# Mutation review of an antibody Fv against a DUF721 protein

The target was a DUF721 domain-containing protein from Cytophagales, or possibly one domain of it. Its modelled binding site was mostly helical and mixed hydrophobic side chains with charged and polar ones.

Target sequence: MKRYSPDSTRRRNTTPLKEVFEELLDTYRLKDKFSEKTVIKEWDQLMGKTVASRTESLSVRQKILYVKIVSGPLKKEIMMNKSKVLTLIEDKYGKGVINDLVIL

Starting Fv: VH: EVKLEESGGGLVQPGGSMKLSCVASGITLSDYIVSWVRQSPEKGLEWVAEIRNILKFPATHYAASVKGRFTISRDDSKSSVYLQMNNLRPEDTGIYYCTTRRIGSQKGGYWGQGTSLTVSS VL: DIVLTQSPASLAVSLGQRATISCRASESVELNGRNFLNWFQQRPGQPPKLLIYAASNLASGVPARFSGSGSGTDFSLNIHPMEEDDTAMYFCQQSRNLPKTFGGGTKLEIK

In silico complex, binder last:
């Protein structure tokens, strides 16, 4: 009686797959947010003391890392080396965590 | 053939200074992060310092035990990395290796044969 | 600092048999499914040589009788079959966080 119901066939065909899919999506969302926070937390380890001490703010939006640098010469140097910085991030945190770097 | 060759080690009194060199051939050193690792019977393998390969002022990092006393630097035009060691202590005694790692690759990290440093009175 | 504890400190294995060396990290060395745990071999009188990177991938030129496994905090290096040239010290190393740290080493020899 309680073990089986008419809805179990419909649940078996749709509900178990939906639940698995939703749990997968939640897992990916949590991993993305954790990875983004880790990049921000470890910015000084990644880029060094000179860059970190001149970084006014860091944020991630839509997998773009926004970095406000308070040194004009340093800003220009990071911009000229953007691809190496992105490779360094990808090397440590994996592809798809940060897709682009914007220096403010 | 990739070859890393350390030099500059020797015997030095406590409080003294020494500069180690690591010369690379068979690679373009500017593509590599370079580290110094030392080895002693008492502490085994110990990471000492690291210098990255981006920016004019590349990131440098030091073990707590050497911070403020050691300075890592690189000259990619000479395919070389250096470790300036000041105010040396007996616990700095060991074999010093330079090691390399390319950004975006984990394969084929290279190590030199090492150079020996003895800090003793 | 992430502390790596290797066991055993010393291991003797007969030719052709399996050697297993363990490495336990004081905190996870995993990020996004990738484990920042490497294994090195150091033969007498030689510098360390990379054997395994990212917990389970063979470095270039390393024979298939070496294998690595584990994730998070618990890792193993396996050698099967054991050969005479495998007499060496073996070290695990983490690169998840600075400072990079090494295990204390395991001396492996022929029984």
């Amino acid at each position: 009686m309680k073990r089986y119901s008419p809805d179990s066939t419909r649940r078996r065909n749709t509900t178990p797959l939906k639940e698995v899919f939703e749990e997968l999506l939640d897992t990916y969302r949590l991993k993305d947010k954790f990875s983004e926070k880790t990049v921000i937390k470890e910015w000084d380890q990644l880029m060094g003391k000179t860059v970190a001490s001149r970084t006014e703010s860091l944020s991630v939006r839509q997998k773009i890392l926004y970095v406000k640098i308070v040194s004009g010469p340093l800003k220009k140097e990071i911009m000229m080396n953007k691809s190496k910085v992105l490779t360094l991030i990808e090397d440590k945190y994996g592809k798809g965590v940060i897709n682009d770097l914007v220096i403010l | 053939e990739v070859k890393l060759e350390e030099s500059g080690g020797g015997l030095v009194q406590p409080g003294g200074s020494m500069k180690l060199s690591c010369v690379a051939s068979g690679i373009t050193l500017s593509d590599y992060i370079v580290s110094w690792v030392r080895q002693s019977p008492e502490k085994g393998l110990e990471w000492v310092a690291e210098i990255r390969n981006i920016l004019k002022f590349p990131a440098t990092h030091y073990a707590a035990s050497v911070k403020g006393r050691f300075t890592i630097s690189r000259d990619d035009s000479k395919s070389s990395v250096y470790l300036q060691m000041n105010n040396l202590r007996p616990e700095d005694t060991g074999i010093y290796y330079c090691t390399t790692r390319r950004i975006g690759s984990q394969k084929g990290g290279y190590w030199g044969q090492g150079t020996s440093l003895t800090v003793s009175s | 600092d992430i502390v790596l504890t290797q066991s055993p400190a010393s291991l003797a294995v007969s030719l052709g048999q399996r050697a297993t060396i363990s490495c336990r990290a004081s905190e996870s060395v995993e990020l996004n499914g990738r484990n920042f745990l490497n294994w090195f071999q150091q033969r007498p009188g030689q510098p360390p040589k990379l054997l395994i990177y990212a917990a389970s991938n063979l470095a270039s030129g390393v024979p298939a009788r070496f294998s690595g496994s584990g994730s998070g905090t618990d890792f193993s290096l396996n050698i099967h079959p054991m050969e005479e040239d495998d007499t060496a010290m073996y070290f695990c190393q983490q690169s998840r966080n600075l400072p990079k740290t090494f295990g204390g080493g395991t001396k492996l020899e022929i029984k």

All structures and binding changes were computed, and none was measured in the lab. Binder residues carry H: for the heavy chain or L: for the light chain, while target residues have no prefix. Numbering is sequential along each chain. Each mutant was built on the best design so far, called the template.

## 1. H:R52Y

In CDR-H2, H:Arg52 hydrogen-bonded to the backbone of target Leu46 and rested against Leu88. For H:R52Y, the model expected binding to rise sharply, and the mutant became the template. The tyrosine lay against both leucines. An aromatic ring probably suited this hydrophobic patch better than a charged group, which is costly to remove from water.

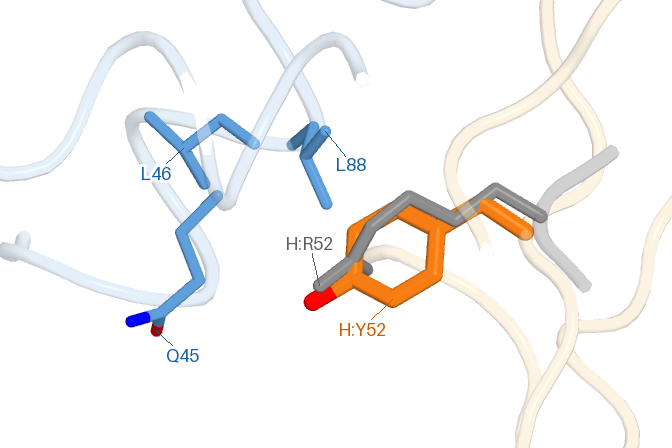
H:R52Y beside target Leu46 and Leu88, with the old side chain gray, the new one orange and target residues blue. In every panel, a dashed line is a polar contact in that particular model; the discussion ignores those that don't recur across predictions.

## 2. H:A59Q

H:Ala59, also in CDR-H2, touched Met47. Engineered into the template, H:A59Q loosened predicted binding and was dropped. Glutamine still met Met47, but H:Tyr52 traded its packing against Leu46 for a backbone hydrogen bond, and L:Asn32 lost its bond to Tyr93. A longer, polar side chain may have fitted poorly here.

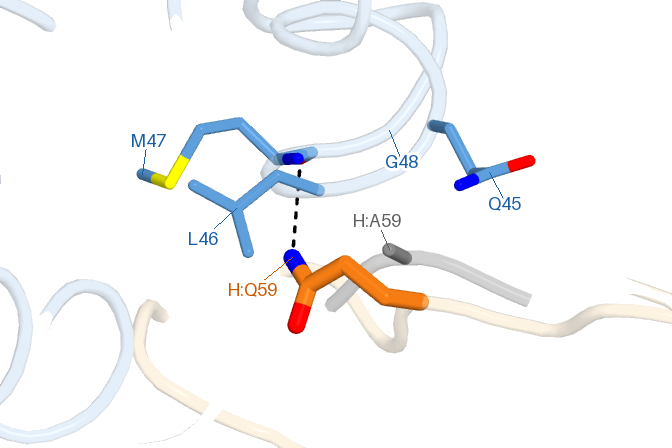
H:A59Q with target Leu46, Met47 and Gly48.

## 3. H:G104K

The backbone of H:Gly104 in CDR-H3 hydrogen-bonded to Asp91. Versus the template, H:G104K was predicted to be an equally good binder, and it was not kept. Lysine preserved that bond, lay along Thr87, Glu90 and Asp91, and formed a salt bridge with Glu90. The cost of ordering a flexible side chain may have cancelled the gain.

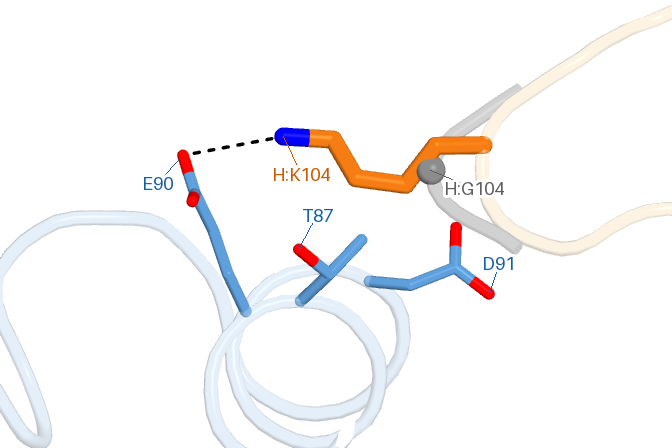
H:G104K near target Thr87, Glu90 and Asp91.

## 4. H:R101D

H:Arg101 in CDR-H3 formed a salt bridge with Asp91. When the charge reversal H:R101D was tried, binding held steady, per the model, and the template stood. Aspartate made no lasting target contact, while H:Tyr52 reached Lys92 and H:Ile103 reached Asp91. Either the bridge contributed little or these contacts made up for it.

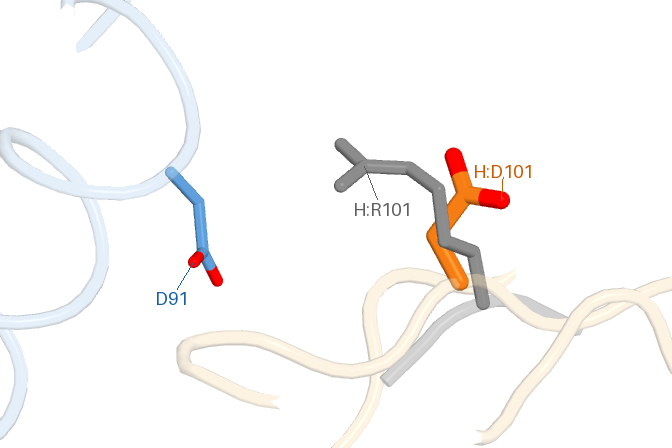
H:R101D and target Asp91.

## 5. H:I103Y

H:Ile103 in CDR-H3 sat against Thr87 and Leu88. Predicted binding strength for H:I103Y was lower than for the template, so isoleucine stayed. Tyrosine kept both contacts and added Lys84, but the salt bridge from H:Arg101 to Asp91 disappeared. Since H:R101D had lost that bridge without penalty, an awkward fit of the larger ring seemed the likelier cause.

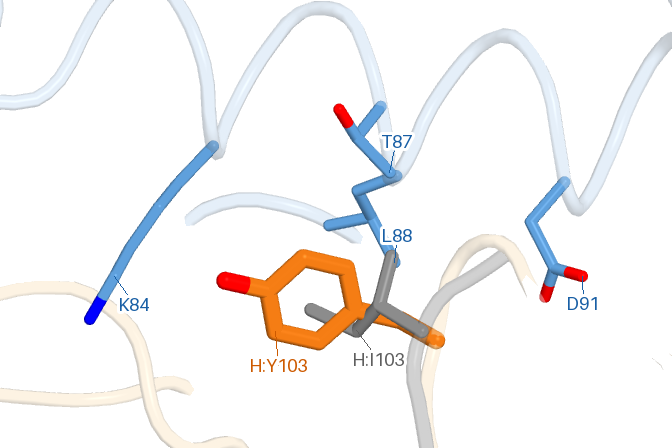
H:I103Y with target Lys84, Thr87, Leu88 and Asp91.

## 6. L:R34Y

In CDR-L1, L:Arg34 hydrogen-bonded to the backbone of Asp91. For L:R34Y, the model expected binding to rise, and the mutation joined H:R52Y in the template. Tyrosine gave up the bond and settled against Gly94 in a target loop. Glycine leaves its backbone accessible, which may have offered the flat ring a good surface.

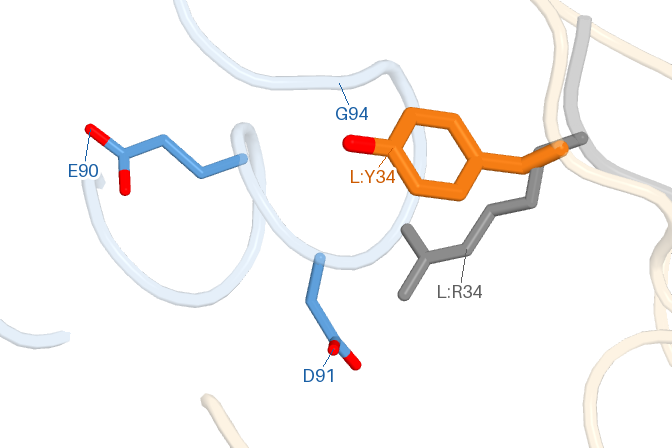
L:R34Y beside target Asp91 and Gly94.

## 7. H:N53H

H:Asn53 in CDR-H2 hydrogen-bonded through its backbone to Lys84. Introduced into the template, H:N53H preserved modelled binding and was not adopted. Histidine found no stable partner, and the Fv shifted, losing other contacts with Lys84 while gaining some with Asn81 and Thr50. These changes apparently balanced out.

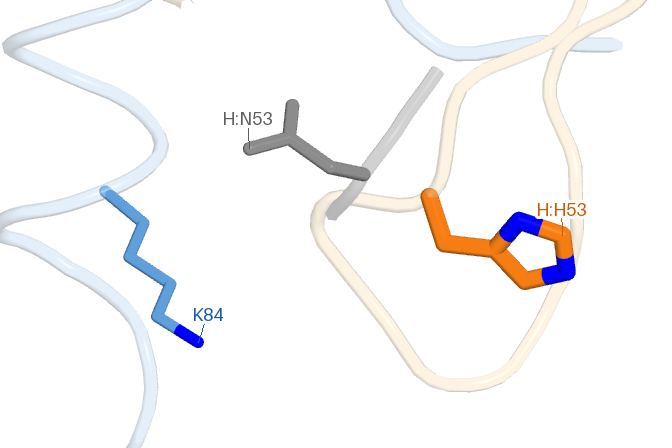
H:N53H and target Lys84.

## 8. L:N32S

L:Asn32 in CDR-L1 hydrogen-bonded to the backbone of Tyr93. Versus the template, L:N32S was probably an equally good binder in the model, so asparagine remained. Serine kept that bond and added one to Ser35, suggesting that either small polar side chain could do the job.

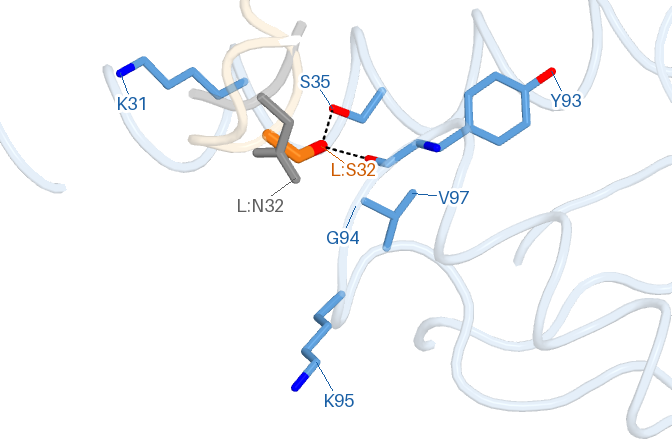
L:N32S among target Ser35, Tyr93, Lys95 and Val97.

## 9. H:N53E

The template still had H:Asn53, with its backbone bond to Lys84. With H:N53E, computed binding held steady, and the template was unchanged. Glutamate formed no persistent contact, even with the oppositely charged Lys84. As with histidine, the side chain here seemed to matter little.

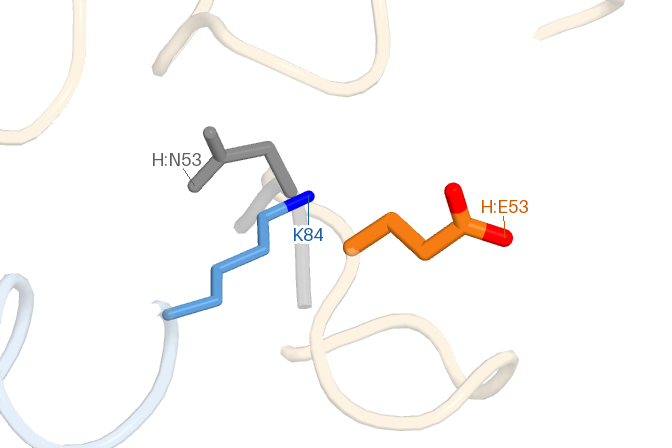
H:N53E and target Lys84.

## 10. L:F36W

L:Phe36 in CDR-L1 leaned on Lys92. Modelled binding for L:F36W seemed weaker than for the template, and the mutant was set aside. Tryptophan touched Asp91 as well as Lys92, while H:Ile103 lost contact with Lys84. The bulkier ring may have disturbed the neighboring fit despite reaching more of the target.

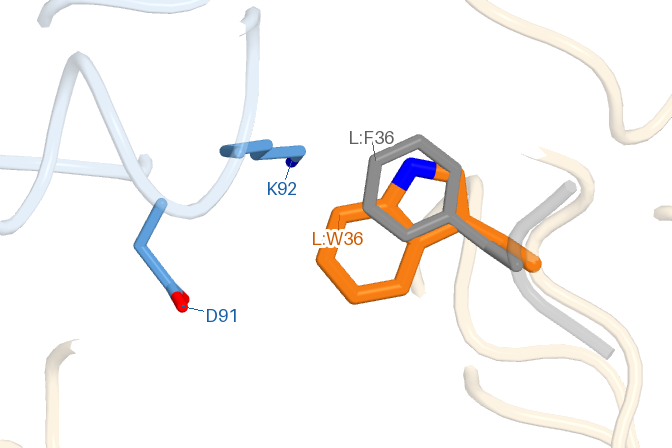
L:F36W beside target Asp91 and Lys92.

## 11. H:A59H

The methyl group of H:Ala59 lay near Met47. For H:A59H, the model expected binding to fall steeply, and alanine was retained. Histidine instead touched Gly48 and hydrogen-bonded to the Gln45 backbone, while H:Ser30 and H:Asn53 lost their backbone bonds to Lys84. Together with the glutamine result, this suggested that there was little room here and that larger residues displaced other parts of the interface.

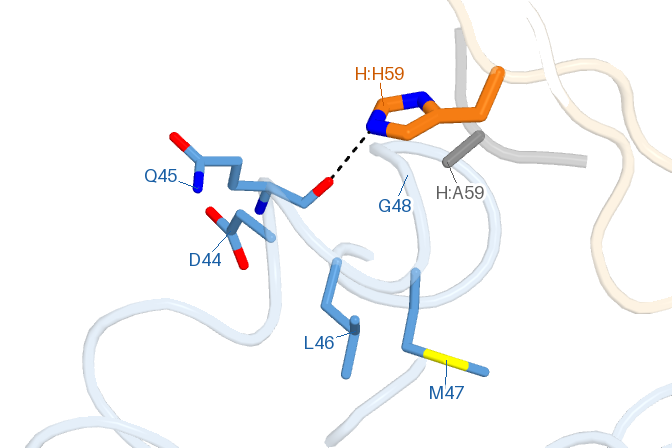
H:A59H with target Gln45, Met47 and Gly48.

## 12. L:N32K

L:Asn32 still held its hydrogen bond to the Tyr93 backbone. Engineered into the template, L:N32K loosened predicted binding and was discarded. Lysine exchanged that bond for a salt bridge with Asp32, a bond to the Lys95 backbone and contact with Val97, but it also approached Lys63. Charge repulsion and the loss of the Tyr93 bond, which serine had kept, may have outweighed the gains.

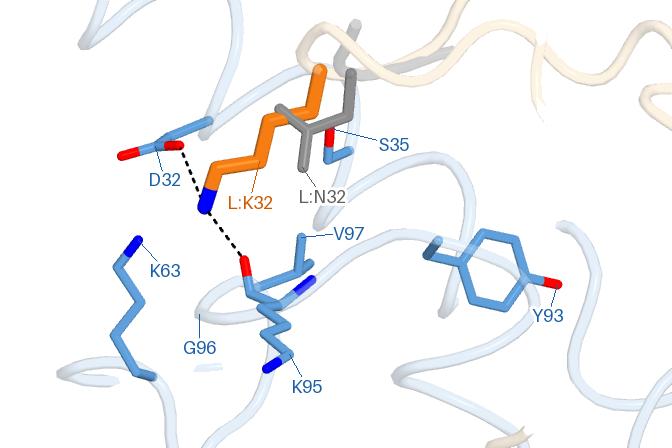
L:N32K among target Asp32, Lys63, Tyr93, Lys95 and Val97.

## 13. H:K56G

H:Lys56 in CDR-H2 lay against Glu77 and hydrogen-bonded to it through its own backbone. Versus the template, H:K56G was predicted to bind about equally well, and it was not carried forward. Glycine lost both interactions, while H:Ile54 and H:Leu55 gained contact with Met47. The hold on Glu77 at this position appeared replaceable.

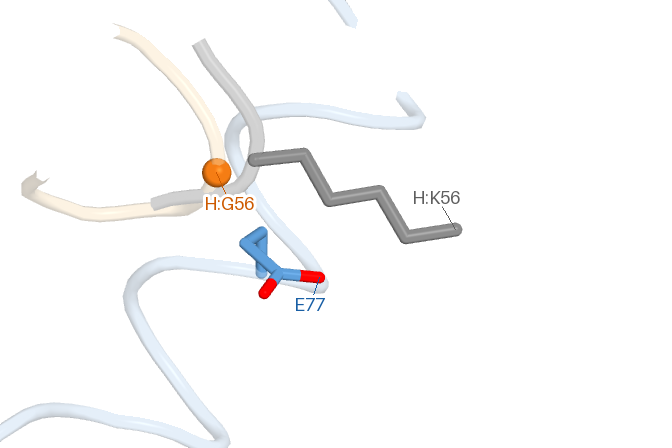
H:K56G and target Glu77.

## 14. H:Y52S

H:Tyr52 spanned Leu46 and Leu88. When H:Y52S was tried, binding dropped, per the model, so tyrosine stayed. Serine had no steady hold on the target, although H:Ile33 and H:Ile103 picked up contact with Leu88. This implied that the earlier gain owed something to the ring itself, beyond the removal of arginine's charge.

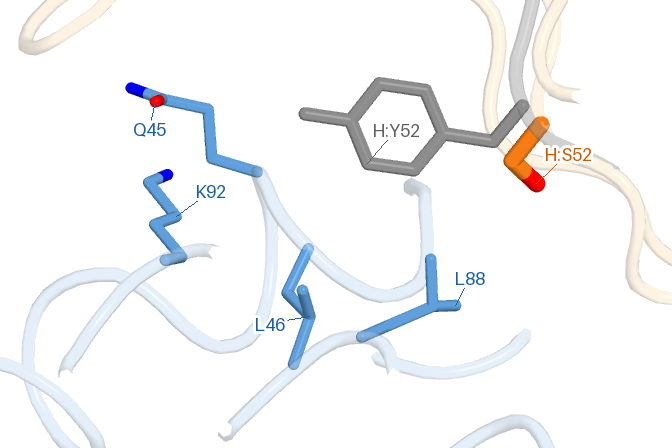
H:Y52S with target Leu46, Leu88 and Lys92.

## 15. H:G104H

In this template, H:Gly104 only grazed Thr87 and Asp91. Computed binding strength for H:G104H was lower than for the template, and glycine was kept. Histidine rested on Thr87, and H:Ile103 lost contact with Lys84. Lysine had been tolerated on an earlier template, so size alone was an unlikely cause. The rigid ring may have fitted less easily, with no salt bridge to Glu90 in return.

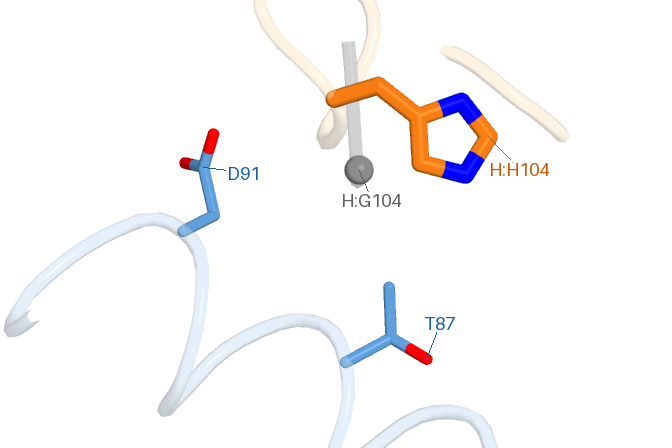
H:G104H near target Thr87 and Asp91.

## 16. H:Q106N

H:Gln106 in CDR-H3 hydrogen-bonded to Asp91. For H:Q106N, the model expected binding to hold, and the template stood. The shorter amide lost the bond and no other contact changed, suggesting that this bond was worth little.

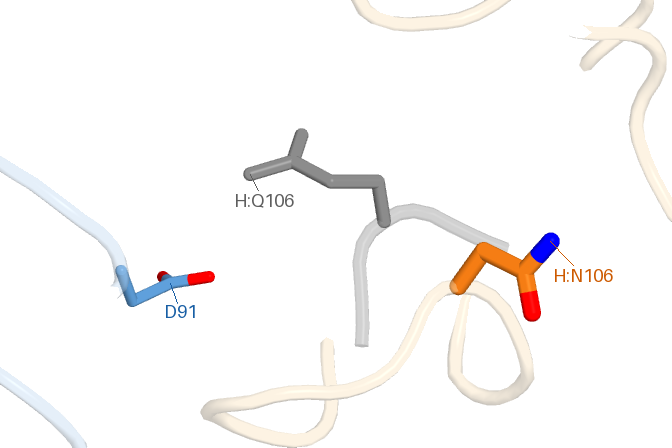
H:Q106N and target Asp91.

## 17. L:L98W

L:Leu98 in CDR-L3 touched only Gln45. Built into the template, L:L98W tightened predicted binding and was carried forward. Tryptophan spread across Glu42, Gln45, Leu46 and Lys92, and the backbones of L:Ser95 and L:Arg96 gained hydrogen bonds to Lys92, although H:Tyr52 lost contact with Leu46. The broad indole probably covered surface that leucine could not reach and helped seat the loop.

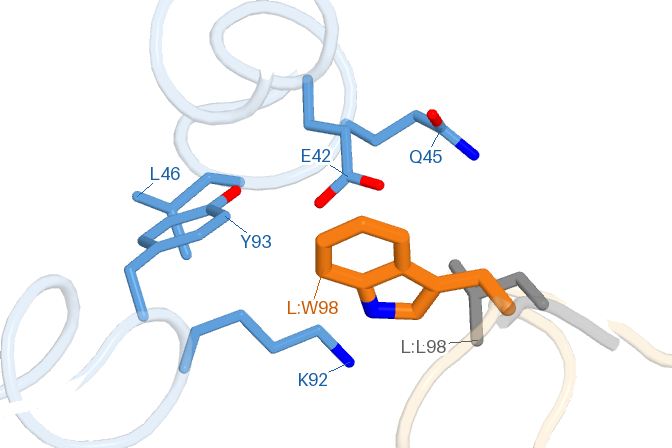
L:L98W with target Glu42, Gln45, Leu46 and Lys92.

## 18. H:L55N

H:Leu55 in CDR-H2 lay against Glu77 and Ile78. Versus the template, H:L55N was modelled as an equally good binder, and leucine remained. Asparagine kept only the Glu77 contact, while the backbones of H:Asn53 and H:Ile54 gained bonds to Lys84 and Asn81, respectively. These may have offset the lost hydrophobic contact.

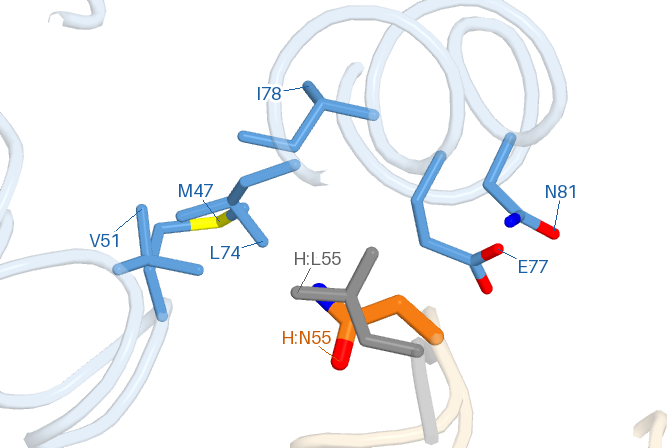
H:L55N near target Glu77, Ile78 and Asn81.

## The resulting design

The best design combined H:R52Y, L:R34Y and L:L98W. It was predicted to bind far better than the starting Fv, and its interface was modelled with confidence.

Final Fv: VH: EVKLEESGGGLVQPGGSMKLSCVASGITLSDYIVSWVRQSPEKGLEWVAEIYNILKFPATHYAASVKGRFTISRDDSKSSVYLQMNNLRPEDTGIYYCTTRRIGSQKGGYWGQGTSLTVSS VL: DIVLTQSPASLAVSLGQRATISCRASESVELNGYNFLNWFQQRPGQPPKLLIYAASNLASGVPARFSGSGSGTDFSLNIHPMEEDDTAMYFCQQSRNWPKTFGGGTKLEIK

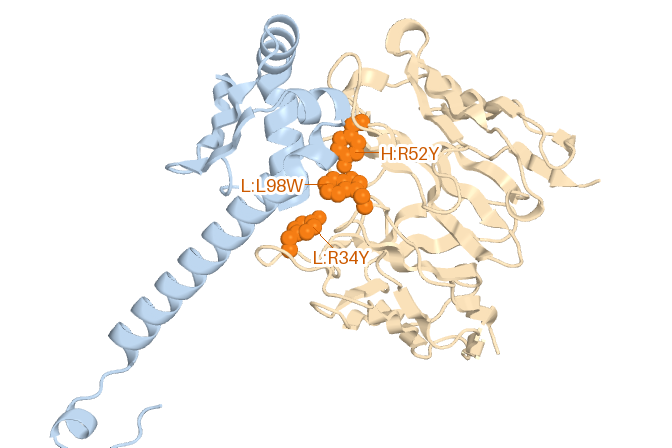
The final complex, with the target pale blue, the binder pale orange and the side chains from H:R52Y, L:R34Y and L:L98W as orange spheres.

## What the target wanted

The predictions favored aromatic rings at particular positions: H:Tyr52 on Leu88, and L:Trp98 across Glu42, Gln45, Leu46 and Lys92. They also favored L:Tyr34, although its Gly94 contact was not evident in the final complex, leaving its role less certain. H:Ile33, H:Ile54 and H:Ile103 completed the hydrophobic cover of Leu88, while L:Phe36 and the CDR-L3 backbone engaged Lys92.

Elsewhere, the predictions favored modest size: alanine at H:59, a small polar residue able to bond to the Tyr93 backbone at L:32, isoleucine at H:103 and phenylalanine at L:36. The mutations tried at H:53, H:55, H:56, H:101 and H:106 made little difference, and neither new salt bridge came with better predicted binding. The changes to avoid, by these predictions, were larger residues at H:59, serine or arginine at H:52, lysine at L:32, and new or larger rings at H:103, H:104 and L:36.